Nanobody mutants against a bacterial ASCH domain-containing protein

Target sequence: MKALSVVTHAGELICSGKKTLEIRRWLPEEIPLIDLAIVQNQHRLSMERPTDEEGMVVAVVDVCCVREWDREDAESACSQWDSGWYAWELENIRVVRGKFKAPAKRRIYSIDIDYETLSFTEHYQKK

Starting nanobody, numbered sequentially along the chain: QVQLVESGGGLVQPGRSLRLSCAASGYIFRVISMAWYRQAPGKQRELVASISAGGSTNYADSVKGRFTISRDNGKNTVYLQMNSLKPEDTAVYYCNVGRGTYWGQGTQVTVSS

All structures and effects described here come from computer predictions, and none was measured.

1. G98->Y changed a CDR3 glycine that only grazed target P32. The mutation was predicted to be harmless but no help, and was dropped. The tyrosine packed against P32, and binder S33 traded packing on target E30 for a hydrogen bond, apparently to no net advantage.

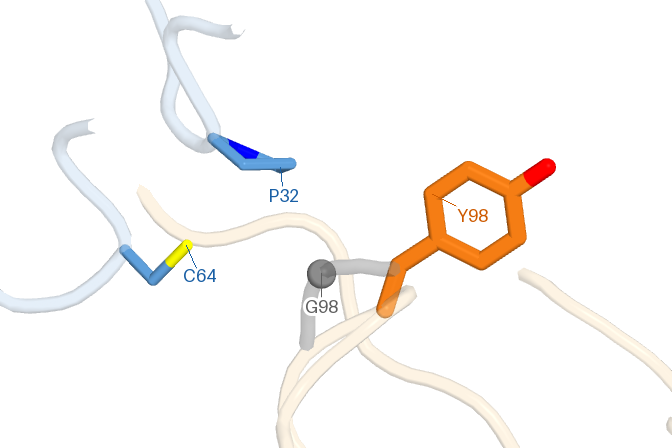
G98->Y beside target P32 and C64, with the old side chain gray, the new one orange and target residues blue. Dashes in these pictures mark polar contacts in a single prediction; the text follows the consensus of the predictions, so the two can differ.

2. A53->I enlarged a CDR2 residue that lay against target E30 and hydrogen-bonded to it through its backbone. The predicted effect was strongly negative. The mutant could not be placed reliably on the target, leaving no contacts to explain why.

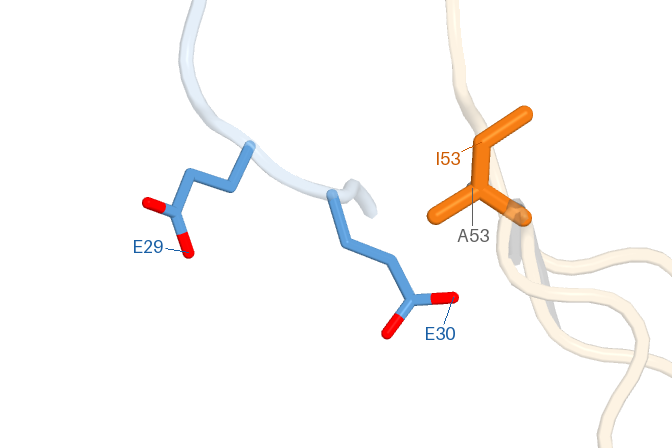
A53->I overlaid on the earlier pose, near target E29 and E30.

3. I28->D + I32->V altered CDR1, where I28 packed against target L27, V66, R67 and Y86 and made a backbone hydrogen bond with V66, while I32 rested on target I31. The pair was predicted to weaken binding greatly. No dependable pose emerged. Putting a charge into that largely hydrophobic patch was plausibly costly, though neither mutation was tested alone.

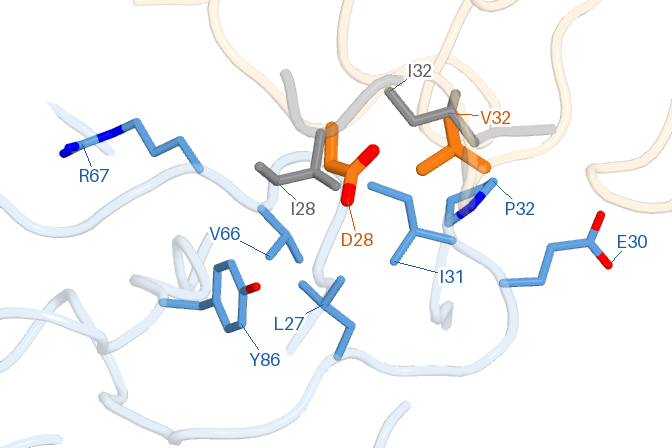
I28->D + I32->V overlaid on the earlier pose, with target L27, I31, V66, R67 and Y86.

4. S52->P + A53->L replaced the CDR2 serine that brushed target E30 and the alanine that held it. This was predicted to be very harmful, and the starting nanobody remained the working design. The pose was again uncertain. Proline may have distorted the loop, but its effect could not be separated from the leucine's.

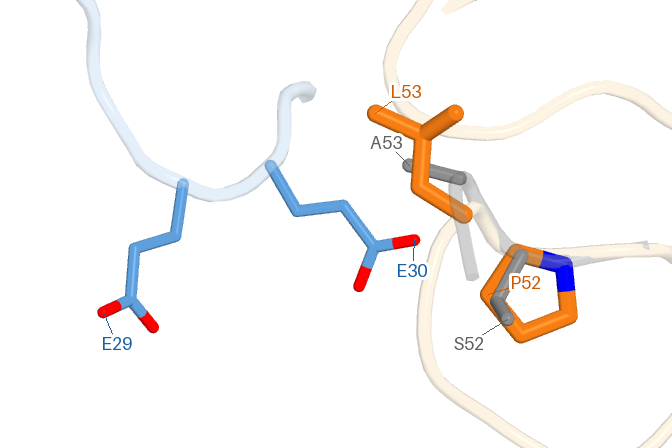
S52->P + A53->L overlaid on the earlier pose, near target E29 and E30.

5. Y27->M removed a CDR1 ring that packed on target C65. The predicted effect was positive, and this became the working design. Methionine only skimmed target C65, V66 and R67, but binder I32 gained C65, T101 reached target K126, and S33 added a hydrogen bond to the target I31 backbone. Binder V2, V31 and S33 lost some packing. The benefit probably came from the loops resettling.

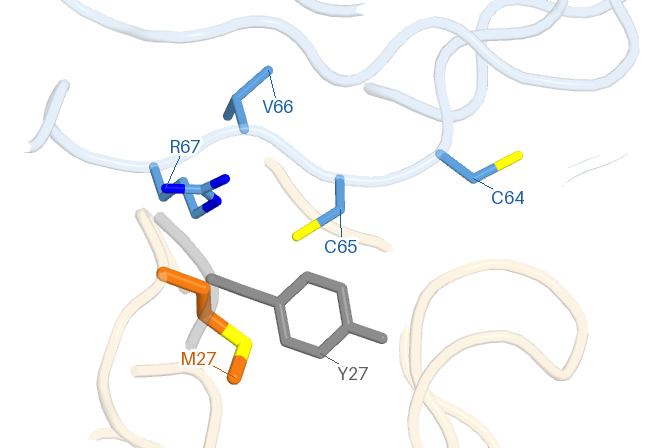
Y27->M beside target C64, C65, V66 and R67.

6. I32->Y replaced the CDR1 isoleucine now touching both target I31 and C65. Binding was predicted to weaken sharply. The tyrosine kept I31 and hydrogen-bonded to the target V66 backbone, but CDR3 suffered: R99 left target I34, T101 left K126, and Y102 lost its hydrogen bond to E89. The bulky ring seems to have shifted the binder, at a cost that small gains elsewhere did not cover.

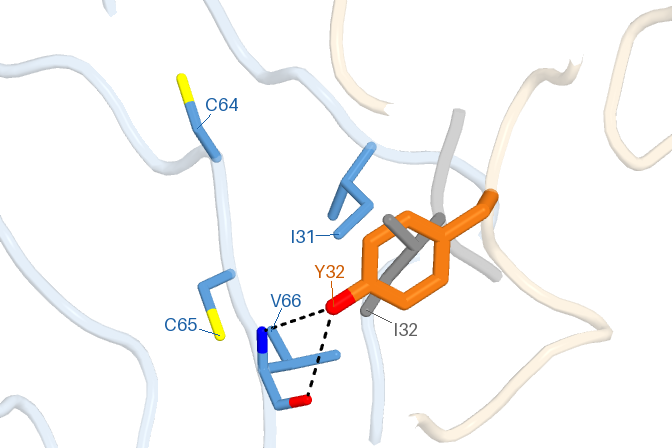
I32->Y with target I31, C64, C65 and V66.

7. S33->N + G98->L changed a CDR1 serine hydrogen-bonded to the target I31 backbone and the CDR3 glycine, now just within reach of target C64 and E91. The pair was predicted to be harmful. N33 kept the backbone pairing and engaged target E30, while L98 hardly met target P32. Binder I32 and Y102 came off target C65, and T101 off K126, which may have outweighed the gains.

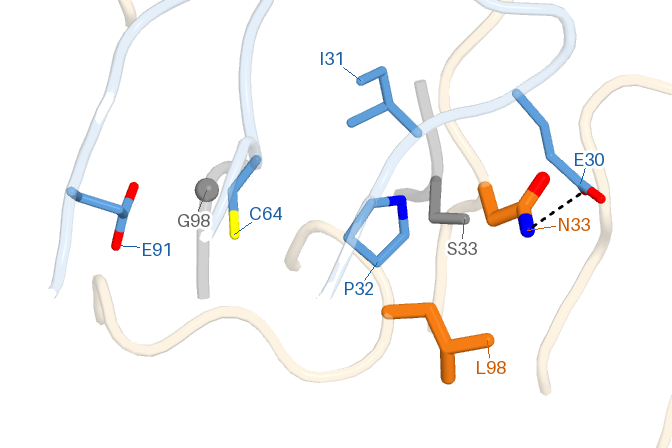
S33->N + G98->L with target E30, I31, P32, C64 and E91.

8. I32->A + A53->I shrank the CDR1 residue lying on target I31 and C65 and enlarged the CDR2 residue lying on target E30. Together they were predicted to strengthen binding, and both entered the working design. A32 kept only I31, I53 packed on E30 and made a backbone hydrogen bond to it, and binder V31 regained target L27. Since A53->I alone had been very damaging in mutant 2, its effect evidently depended on context. The smaller residue 32, or the earlier change at 27, may have let it settle.

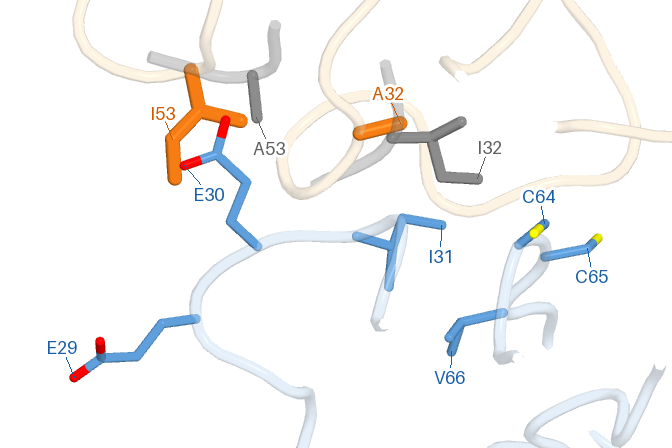
I32->A + A53->I with target E30, I31 and C65.

9. G26->Y + Y102->E changed a CDR1 glycine at the fringe of target R67 and a CDR3 tyrosine that packed on target C65 and E89 and hydrogen-bonded to E89 and K126. The predicted effect was negative. Y26 stayed peripheral, and E102 was left with a salt bridge to K126. That ion pair was probably poor compensation for the ring, especially with the acidic target E89 nearby.

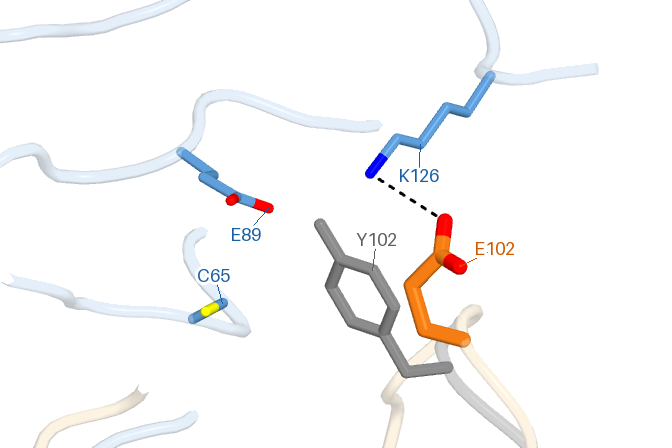
Y102->E with target C65, E89 and K126.

10. M27->F + S33->Q replaced the CDR1 methionine loosely touching target C65, V66 and R67, and the serine that hydrogen-bonded to target E30 and paired with the I31 backbone. The combination was predicted to be helpful and became the working design. F27 restored aromatic packing on C65. Q33 gave up the E30 bond but kept the backbone pairing and lay against target P32. Either new packing contact could have supplied the gain.

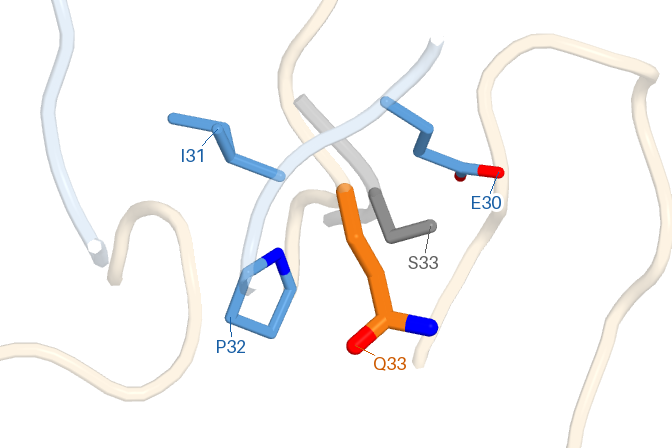
S33->Q with target E30, I31 and P32.

11. A32->S + V97->P altered the CDR1 alanine resting on target I31 and a CDR3 valine that scarcely reached target C64. The mutant was predicted to weaken binding. Its contacts were essentially unchanged and did not explain this. A hydroxyl beside a hydrophobic residue, or proline straining the base of CDR3, could have been responsible.

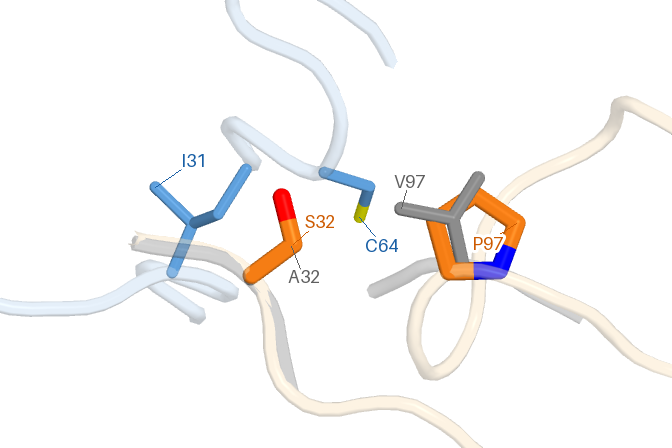
A32->S + V97->P with target I31 and C64.

12. R30->F + Y102->W changed a CDR1 arginine lightly touching target L27 and Y86, along with the CDR3 tyrosine spanning target C65, E89 and K126. The predicted effect was negative. F30 packed on L27, and W102 preserved the C65 and E89 contacts but lost the hydrogen bond to K126. The missing tyrosine hydroxyl was a likely cause, though F30 could have contributed.

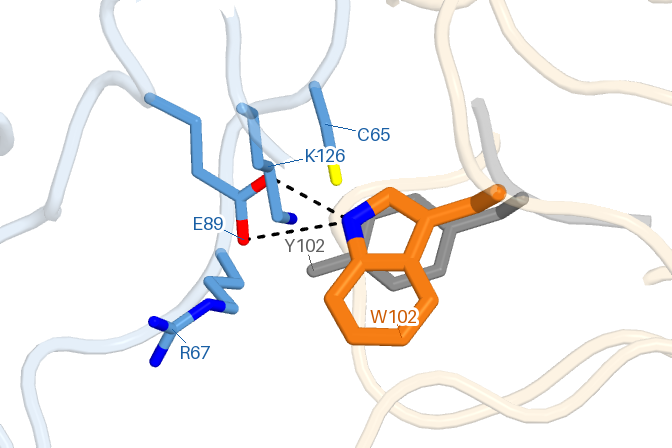
Y102->W with target C65, R67, E89 and K126.

13. S52->N revisited the CDR2 serine at the edge of target E30. It was predicted to be neutral and was not kept. Asparagine was just as marginal a contact, suggesting that this side chain contributed little.

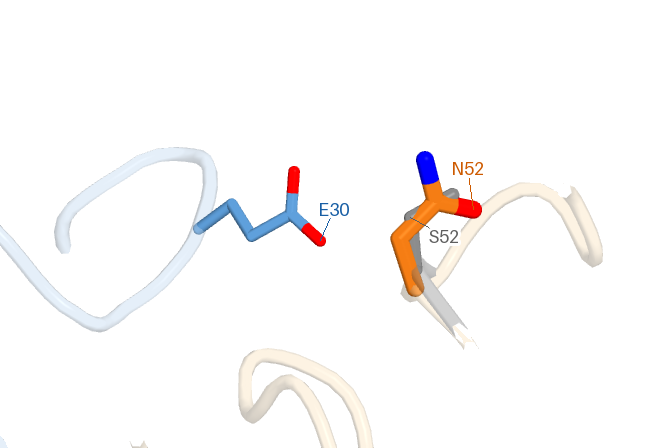
S52->N near target E30.

14. T101->S trimmed a CDR3 threonine in faint contact with target E91 and K126. Predicted binding hardly changed, so threonine stayed. Serine made the same light contacts, and the methyl group appeared dispensable.

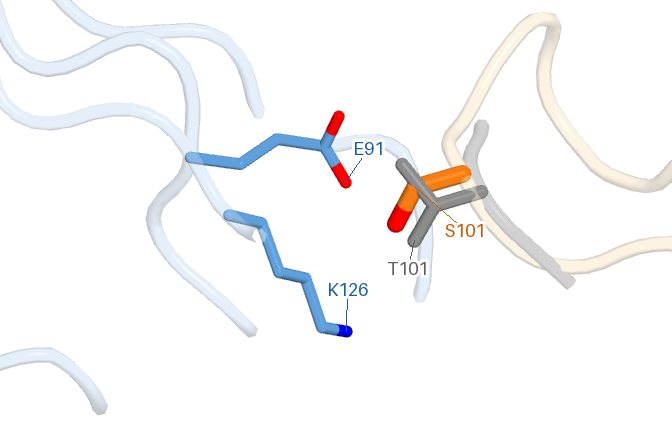
T101->S near target E91 and K126.

15. F27->W + A32->V enlarged the CDR1 residues packed on target C65 and I31, respectively. The pair was predicted to be very harmful. Both contacts survived, and W27 hydrogen-bonded to the target C64 backbone. However, binder Q33 left target P32, and CDR3 moved toward target C64 and E91, with Y102 losing its packing on E89. The added bulk probably pushed the interface out of register.

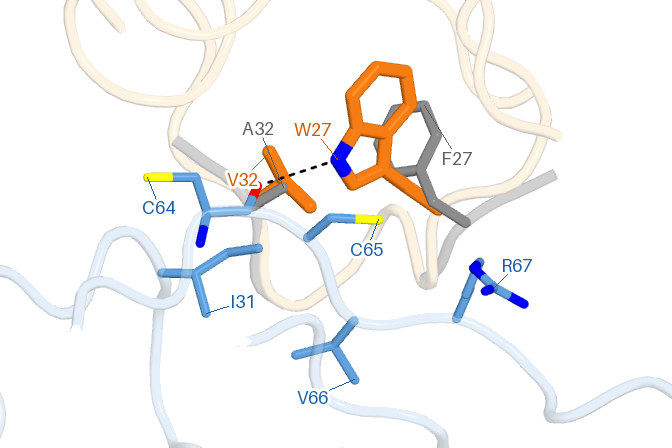
F27->W + A32->V with target I31, C64, C65, V66 and R67.

16. G26->Q + R30->D changed two peripheral CDR1 residues, the glycine near target R67 and the arginine near target L27 and Y86. The predicted effect was strongly negative. No trustworthy pose was found, and the slight original contacts did not account for it. The loop may have needed glycine's flexibility, or the target's acidic E29 and E30 may have repelled the new charge.

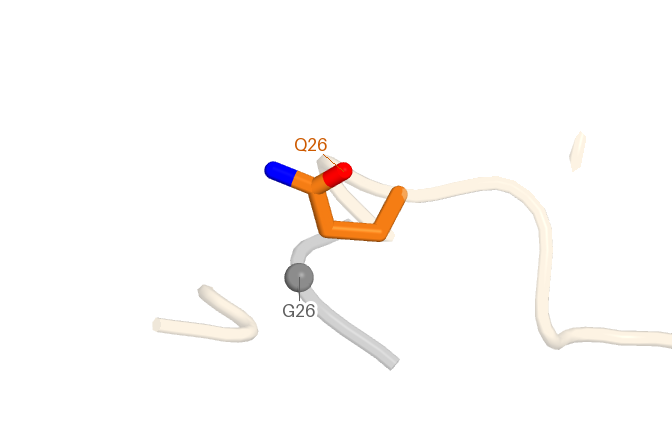
G26->Q overlaid on the earlier pose, with no target residue close enough to draw.

17. R30->I + S52->G replaced the same CDR1 arginine, near target L27 and Y86, and the CDR2 serine grazing target E30. The mutant was predicted to be harmless, without benefit, and was set aside. I30 made no lasting contact and G52 remained at the margin, so neither original side chain seemed essential.

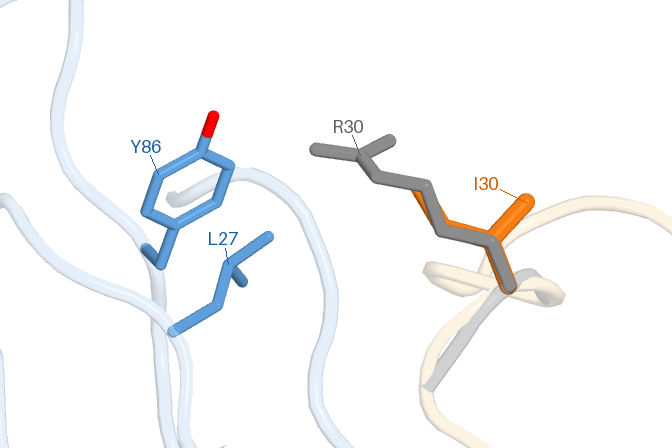
R30->I near target L27 and Y86.

The best design was mutant 10, which differed from the start by Y27->F + I32->A + S33->Q + A53->I. It had a confidently modelled interface and was predicted to bind far better than the starting nanobody.

Final sequence: QVQLVESGGGLVQPGRSLRLSCAASGFIFRVAQMAWYRQAPGKQRELVASISIGGSTNYADSVKGRFTISRDNGKNTVYLQMNSLKPEDTAVYYCNVGRGTYWGQGTQVTVSS

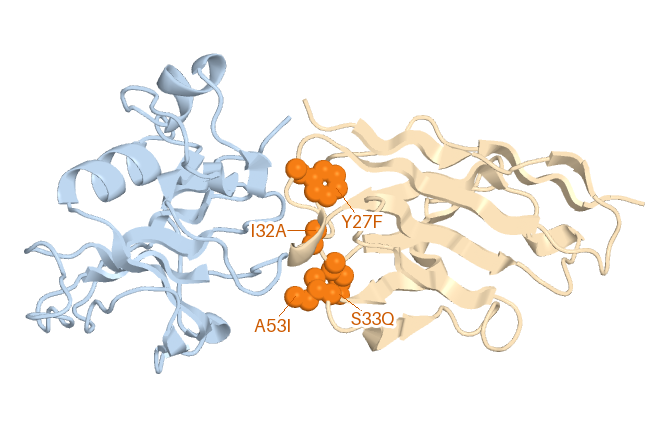
The final complex, with the target pale blue, the binder pale orange and the changed side chains as orange spheres.

The predictions favored an interface carried mainly by CDR1. Binder I28 supplied a hydrophobic side chain for target L27, V66, R67 and Y86 and paired with the V66 backbone, while binder V31 and Q33 paired with the backbone of target I31. Around these, the preferred combination was phenylalanine at 27 on target C65, a small nonpolar residue at 32 on target I31, glutamine at 33 along target P32, and isoleucine at 53 on target E30, the last only in the remodelled CDR1 context. In CDR3, R99 lay on target P32, and tyrosine suited position 102, probably because it could both pack on target C65 and E89 and hydrogen-bond to E89 and K126.

The modest changes at binder 52 and 101 made little predicted difference. The predictions argued against a bulky ring at 32 and, less firmly because these came in pairs, against tryptophan at 27, aspartate at 28 or 30, proline at 52 or 97, and replacing G26 or Y102.